The target is a DUF4174 domain-containing protein from Thioclava, with this sequence: MEGSMISGMKAGISAAMLCAVGAGVNPAMADESLIEPLVVSRGDLSEYLWTNRVVLIFAPSAQDPDYRVASEMIVERRSGLRERDIVVLAETAPEQGGVLRVKFGVDGFRMLLIGKDGGIKMDEPAPIPAETLFATIDAMPMRQREMGEN

The starting design is a 94-residue minibinder: MSEIEFDEEEVTFSTGEDMAEYMKEVKKKVKKLGYELKMELDNEGKIVTVKLYLSKKGKVVKSLTVTYDSDDDDKHYKIFYIFMKELLKEKKKR

Structure prediction before any mutation:
């Protein structure tokens, strides 16, 4: 559920962004919580510590080809993301100068995986395939204990 | 803060869910006693820094900074738990 959609979509700016991109973003009905807008003023991910893994996606626009690849994968593999407690946050408007975009020094497309312990586990300039994302998470000791494997 | 009893419990950390539940309960208990627990997180690569603040009536009364390497997440929340116990050490004035 979702503390994950806490806030991401209540901003009127998010609604405008959804209207601007029928195809490249997941404007489909029940999917609004799959990729949440990264709030411009968000300064850290402490809200998610120990509760969720976070996938951060930065792109130069909602029409970016890499963003389309990543967002399509997120929709297609949503059950695997949910099983691993993954929240997806995306920012596709660099001109807004988002705090985390500046903090991570983003230029172009970037996709990061942040673990439940708050640490950066992956940091790539290209979309991370679902198989790689899941294999990386499933190798973590914390994930293995979640699955019942010590 | 003699009314805070949480750090005497032997919490067994099996997963991050256990730690998340622990944090939730701690926040509830300190809030009932008029305190607020705040957390700030910073990343530098694999190094995580978490700043913990316990405040009462808008004034910080205790703070701690926890820094750990996130290469092995099984050990990090145990370290974090130890520091949380340290932050809450002033719970009983008996």
């Amino acid at each position: 559920m979702e503390g994950s959609m806490i806030s991401g979509m209540k901003a009127g700016i998010s609604a405008a962004m959804l209207c601007a991109v029928g195809a490249g973003v997941n404007p489909a009905m029940a999917d609004e919580s799959l990729i949440e807008p990264l709030v411009v003023s968000r300064g850290d991910l402490s809200e998610y510590l120990w509760t969720n893994r976070v996938v951060l996606i930065f792109a130069p626009s909602a029409q970016d080809p890499d963003y389309r690849v990543a967002s399509e994968m997120i929709v297609e593999r949503r059950s695997g993301l949910r099983e691993r407690d993954i929240v997806v946050l995306a920012e596709t408007a660099p001109e807004q100068g988002g705090v985390l975009r500046v903090k991570f020094g983003v230029d172009g497309f970037r996709m990061l995986l942040i673990g439940k312990d708050g640490g950066i586990k992956m940091d790539e300039p290209a979309p991370i395939p679902a198989e790689t994302l899941f294999a990386t998470i499933d190798a973590m000791p914390m994930r293995q204990r979640e699955m019942g494997e010590n | 803060m003699s009314e805070i009893e949480f750090d005497e419990e032997e919490v067994t950390f099996s997963t991050g869910e256990d730690m998340a539940e622990y944090m939730k309960e701690v926040k509830k208990k300190v809030k009932k006693l008029g305190y607020e627990l705040k957390m700030e997180l910073d990343n530098e690569g694999k190094i995580v820094t978490v700043k913990l603040y316990l405040s009462k009536k808008g004034k910080v009364v205790k703070s701690l900074t926890v820094t750990y390497d996130s290469d092995d997440d099984d050990k990090h929340y145990k370290i974090f738990y130890i520091f949380m116990k340290e932050l809450l050490k002033e719970k009983k004035k008996r």

The site is made largely of target loops: D44 to W50 with the helical S46, a run from D117 into the strand residue K121, and a helical patch around P141, M142 and R145. The binder meets it with strands, loops and two helices. Every structure here is computed, and every verdict on binding comes from a prediction of the interface, not a measurement.

Trial 1, M19T+Y68I, comes out far behind the starting design in the prediction. The binder's M19, in the first helix, rests on target W50, while Y68, on the third strand, lies against target D117 and hydrogen-bonds to its backbone. With both shortened, the model cannot place the binder with confidence. Isoleucine cannot make that hydrogen bond, but either replacement could be responsible.

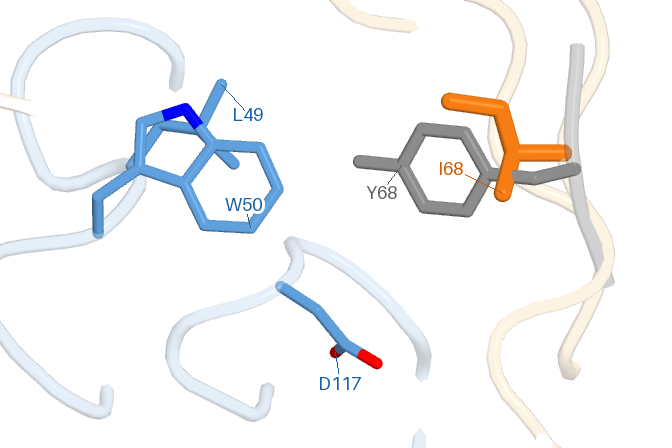
Y68I near target L49, W50 and D117, with the old side chain in gray, the new one in orange and target residues in blue. Here and below, any dashes link polar atoms that lie close in one sampled model; the text goes by what most predictions agree on, which may be fewer bonds.

Trial 2, D42S, is computed to be favorable and becomes the best design so far. The aspartate, on the binder's first strand, forms a salt bridge with target K103, whereas serine has no lasting contact with the target. The bridge is evidently dispensable, though the contacts do not explain why the design improves.

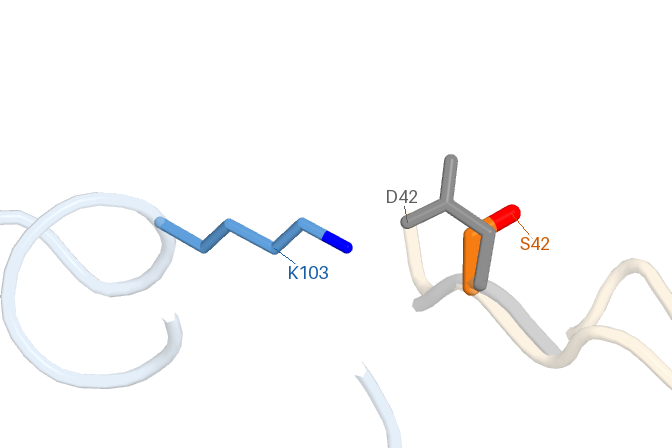
D42S beside target K103.

Trial 3, S70A, comes out behind in the prediction. This binder loop residue hydrogen-bonds to target K121 through its backbone, and alanine does so too. Nearby, binder D73 loses its packing on target M142, so removing the hydroxyl may shift the start of the second helix. Serine stays.

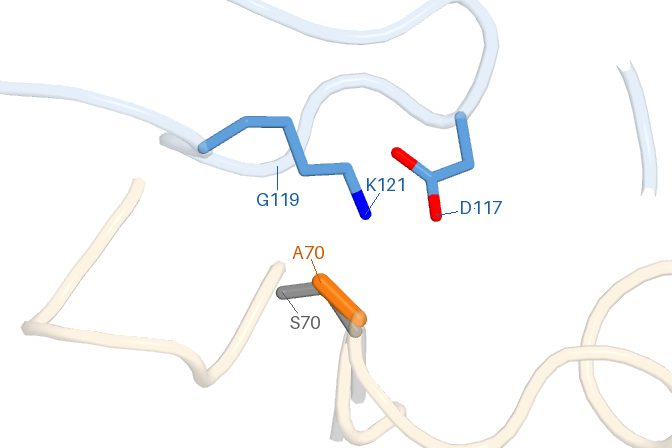
S70A with target D117, G119 and K121, the old binder laid onto the new pose.

In trial 4, S14R+Y77L comes out ahead in the prediction, and both replacements are carried forward. Loop position 14 keeps its backbone hydrogen bond to target R145 and now also packs against it, as arginines can despite their like charge. In the second helix, leucine only grazes target W50 and M142, where tyrosine packed on M142. Binder H76 trades a hydrogen bond to target D117 for one to W50, and binder M39 gains contact with W50. The credit cannot be divided between the replacements.

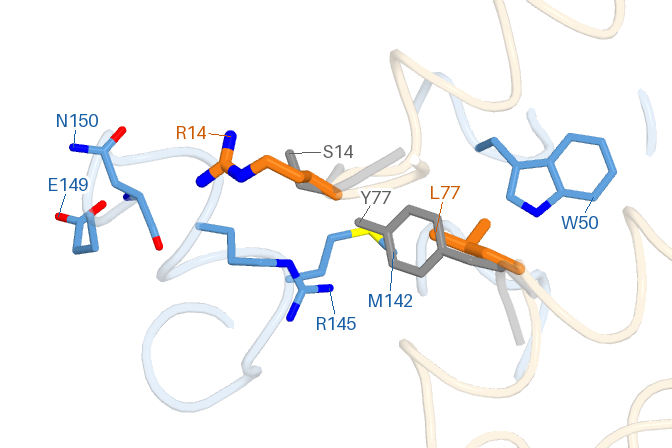
Y77L and S14R with target W50, M142 and R145.

Trial 5, N43I, is computed to be unfavorable. The asparagine, on the first strand, packs on target I120 and hydrogen-bonds to the backbone of G118. Isoleucine touches both residues but has no polar group, so the likely cost is a target backbone group left without its partner.

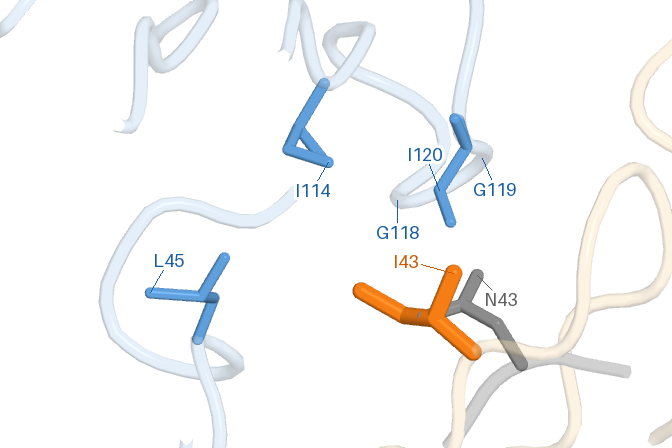
N43I against target G118, G119 and I120.

With M39W, trial 6 falls behind in the prediction. The methionine, also on the first strand, lies against target L49 and W50. Tryptophan keeps the main-chain bond to target S46, adds a hydrogen bond to that residue's backbone and packs on S46 and W50. However, binder H76 loses its hold on W50, and binder L41 leaves target L49. The rigid ring probably displaces neighbors that methionine accommodates.

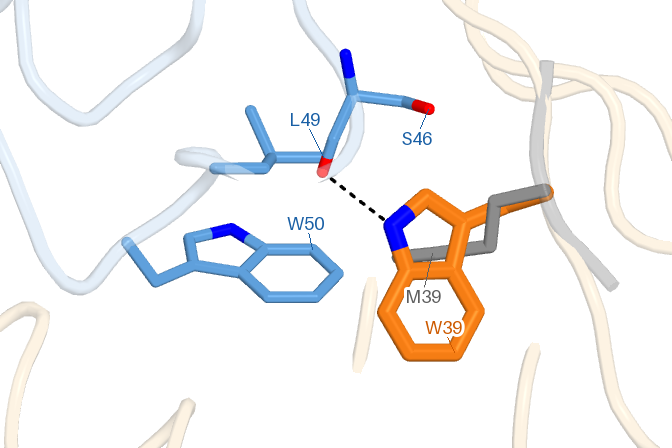
M39W with target S46, L49 and W50, the old binder laid onto the new pose.

Trial 7, G16W+E17R+N43Q, is computed to be unfavorable. Positions 16 and 17, in the first helix, hardly reach the target beforehand. Now the tryptophan contacts target W50, K116, D117 and M142, and the arginine pairs with target E149, while glutamine preserves the asparagine's contacts. Against these gains, binder M39, Y68 and D73 lose packing on target L49, D117 and P141, respectively. New contacts may be coming at the expense of better ones, though no single replacement can be blamed.

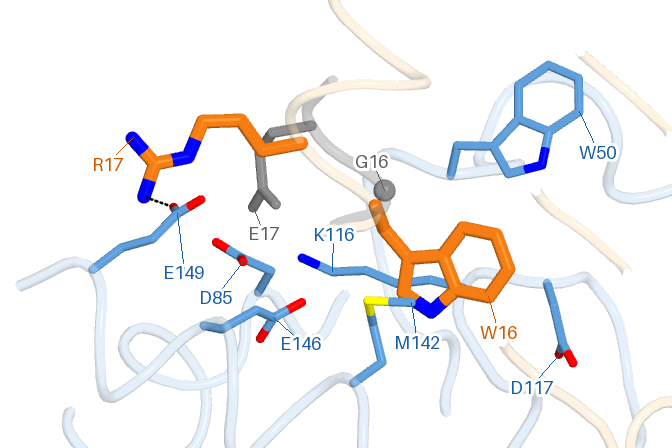
G16W and E17R with target W50, K116, D117, M142 and E149.

Trial 8, V48T, comes out far behind in the prediction. Both side chains, on the second strand, only brush target D117, G118 and G119, and binder L41 shifts from target L49 toward L45 and G118. These changes hardly explain so large a loss. Threonine has nearly the shape of valine, so one possibility is that its hydroxyl is shielded from water without finding a partner.

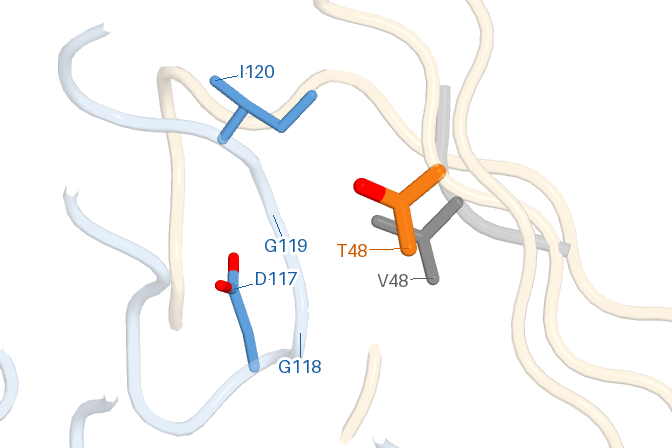
V48T beside target D117, G118 and G119.

Trial 9, Y68W+S70A+H76A, is computed to be favorable and becomes the best design so far. Tryptophan retains the tyrosine's contacts with target D117, adds another hydrogen bond to it and reaches target W50. Alanine 70 keeps the backbone bond to target K121 and packs on G119. Alanine 76 still touches W50 but gives up the histidine's hydrogen bond there and its contact with D117, perhaps making room for the larger ring at 68. Elsewhere, binder K46 bonds to the backbone of target I120, and binder D73 forms a salt bridge with K121. Since S70A alone was unfavorable, the gain probably comes from the other replacements or from the combination.

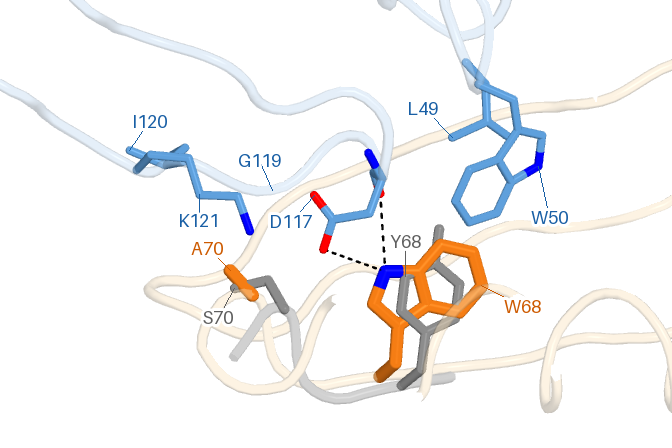
Y68W and S70A with target W50, D117, G119 and K121.

Trial 10, A76V+F80Y, leaves the prediction essentially unchanged and is not kept. Both positions lie on the second helix. Valine adds contact with target D117 to that with W50, while binder D73 loses its packing on D117. Tyrosine covers target L49 and W50 as phenylalanine does, and its hydroxyl finds no new partner.

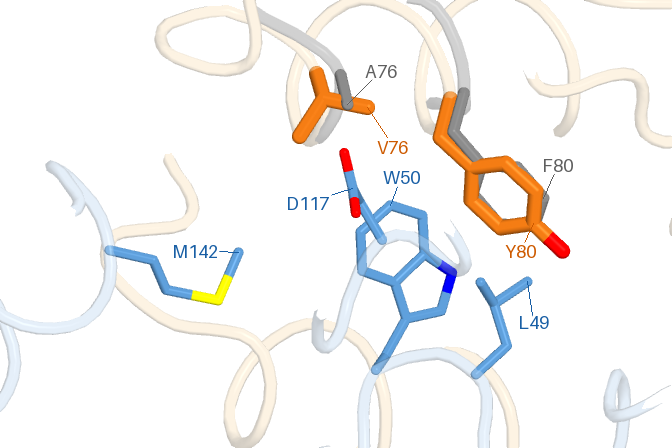
F80Y and A76V with target L49, W50 and D117, the old binder laid onto the new pose.

In trial 11, R14P+L41Y+A70G is computed to be strongly unfavorable. All three positions keep their backbone hydrogen bonds, but proline loses the packing on target R145, and glycine that on G119. Tyrosine, on the first strand, packs on target L45, S46 and G118, where leucine lay against D44 and S46. Binder T15 also lets go of target R145 and E146, and binder K46 loses its bond to I120. Backbone bonds alone apparently do not sustain the fit, though the culprit is not isolated.

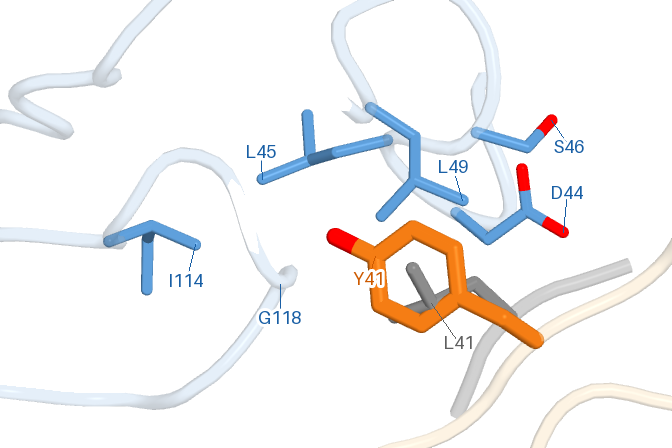
L41Y with target D44, L45, S46 and G118.

Trial 12, R14T+G16P, comes out about level in the prediction, so the best design so far stands. Threonine keeps the backbone bond to target R145 without the arginine's packing. Proline reaches target W50, K116, M142 and E146, much more than glycine does, but binder D74 loses its salt bridge with R145. Gains and losses may cancel.

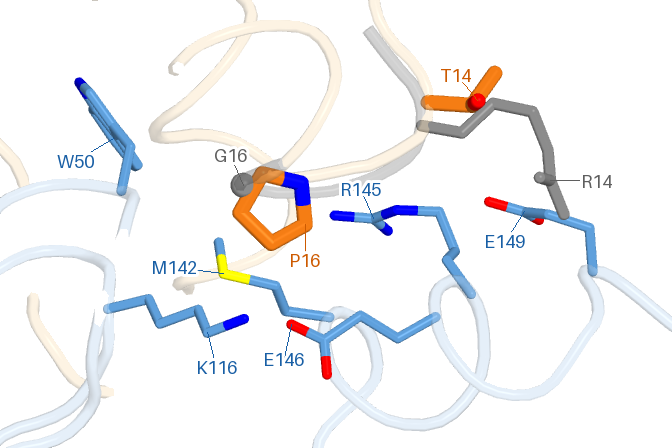
G16P and R14T with target W50, K116, M142, R145 and E146.

Trial 13, N43I, comes out behind in the prediction, as it did in the earlier background. Isoleucine again packs on target G118 and I120 while forfeiting the hydrogen bond to the G118 backbone, and binder K46 also loses its bond to I120. The repeat strengthens the inference that this target loop needs a polar partner.

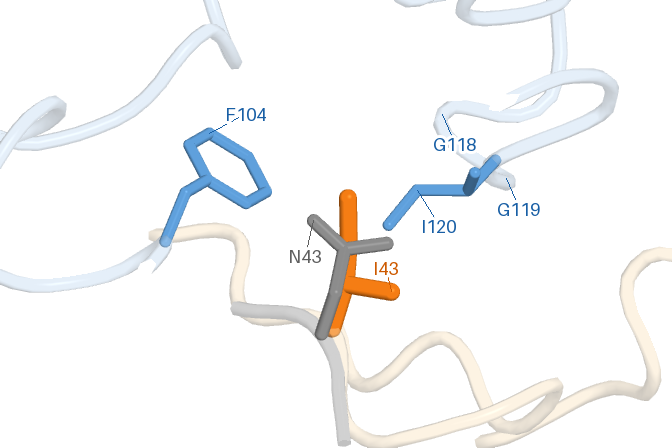
N43I with target G118, G119 and I120.

Trial 14, L41V, is computed to be roughly neutral and is not adopted. Valine keeps the backbone bond to target D44 and the packing on S46, and exchanges packing on D44 for L49. A smaller aliphatic side chain seems to serve as well here.

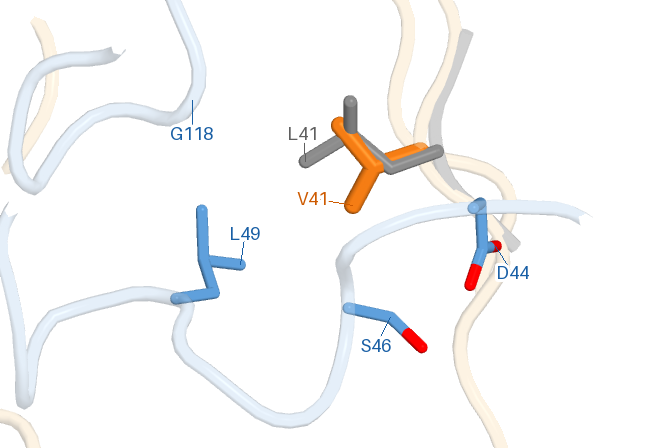
L41V with target D44, S46 and L49.

With K46M+A76K+F80L, trial 15 drops far behind in the prediction, and no reliable binding arrangement emerges. Methionine cannot make the hydrogen bond from binder loop residue K46 to the target I120 backbone. Lysine brings length and charge to where alanine touches target W50, and leucine removes the ring covering target L49 and W50. Any of these could contribute.

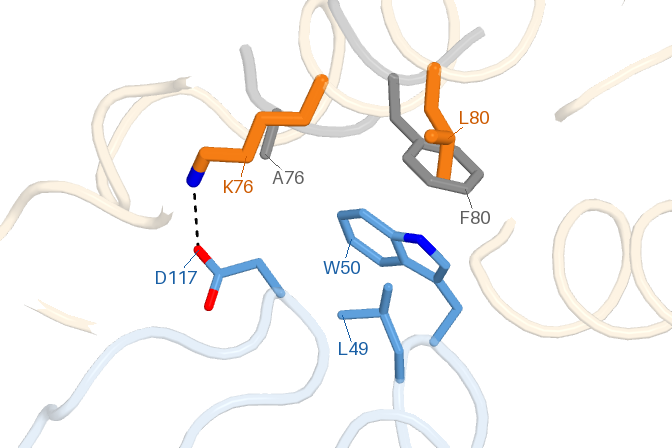
A76K and F80L near target L49, W50 and D117.

Trial 16, A70K, is computed to be unfavorable. Lysine keeps the backbone bond to target K121 and gives up alanine's contact with G119, instead packing on I120 and bonding to its backbone. Binder K46 loses its own bond to I120, and binder R14 and L41 lose packing on target R145 and D44. The long side chain seems to take over an existing interaction while disturbing others.

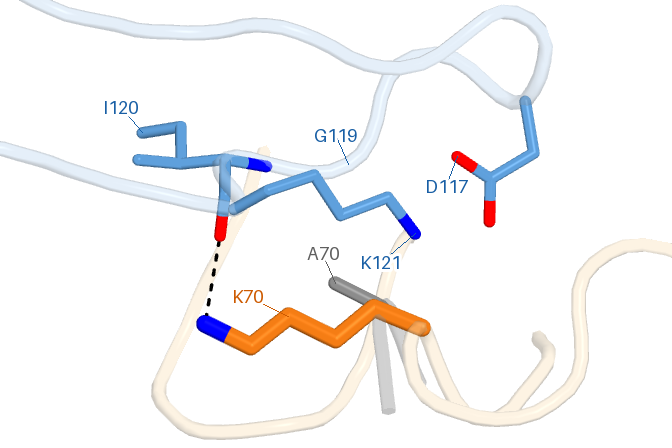
A70K with target G119, I120 and K121.

Trial 17, L41I+A76S, makes no appreciable difference to the prediction and is not kept. Isoleucine behaves as valine did, holding the backbone bond to target D44 and packing on S46 and L49. Serine touches target W50 just as alanine does. Both positions appear to tolerate conservative changes.

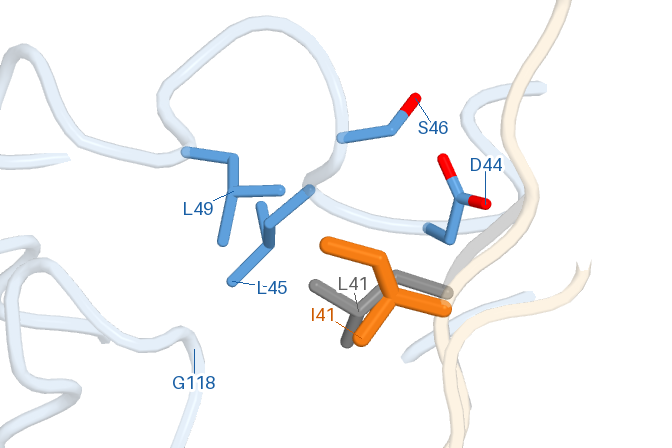
L41I with target D44, S46 and L49.

The best design overall comes from trial 9. It carries S14R+D42S+Y68W+S70A+H76A+Y77L and comes out far ahead of the start in the prediction, with a confidently modelled interface: MSEIEFDEEEVTFRTGEDMAEYMKEVKKKVKKLGYELKMELSNEGKIVTVKLYLSKKGKVVKSLTVTWDADDDDKALKIFYIFMKELLKEKKKR

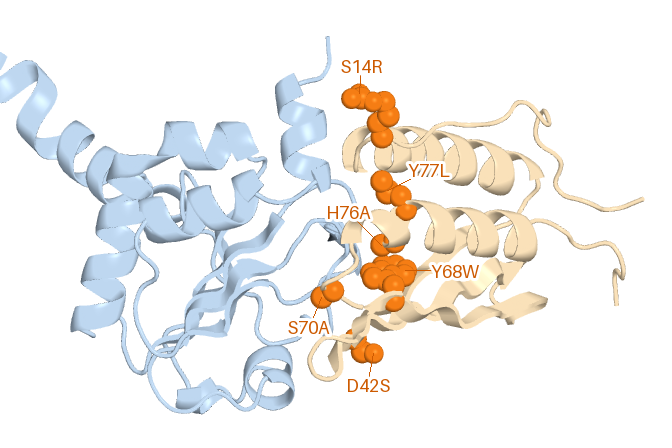
The whole final complex, with the target in pale blue, the binder in pale orange and side chains that differ from the start as orange spheres.

The predictions favor a binder that surrounds target W50 and neighboring L49 with nonpolar side chains, here M19, M39, W68, L77 and F80. Position 39 does better with methionine than tryptophan, and position 80 appears to accept either phenylalanine or tyrosine. Position 76 does well with a small residue, alongside a tryptophan at 68 that bridges target W50 and D117.

Along the target's D117 to K121 loop, the predictions favor polar partners for the backbone, supplied by binder N43, K46 and W68, together with a nonpolar valine at 48 and a small residue at 70. Binder D73 and D74 answer the positive charges of target K121 and R145. Main-chain bonds from binder positions 14, 39, 41 and 70 persist across replacements, with 41 accepting leucine, valine or isoleucine, while the salt bridge to target K103 is unnecessary.

The predictions argue against isoleucine at 43, threonine at 48, lysine at 70, and stripping several contacts around target W50 at once. Added bulk that makes new contacts while dislodging established ones also tends to be computed as unfavorable.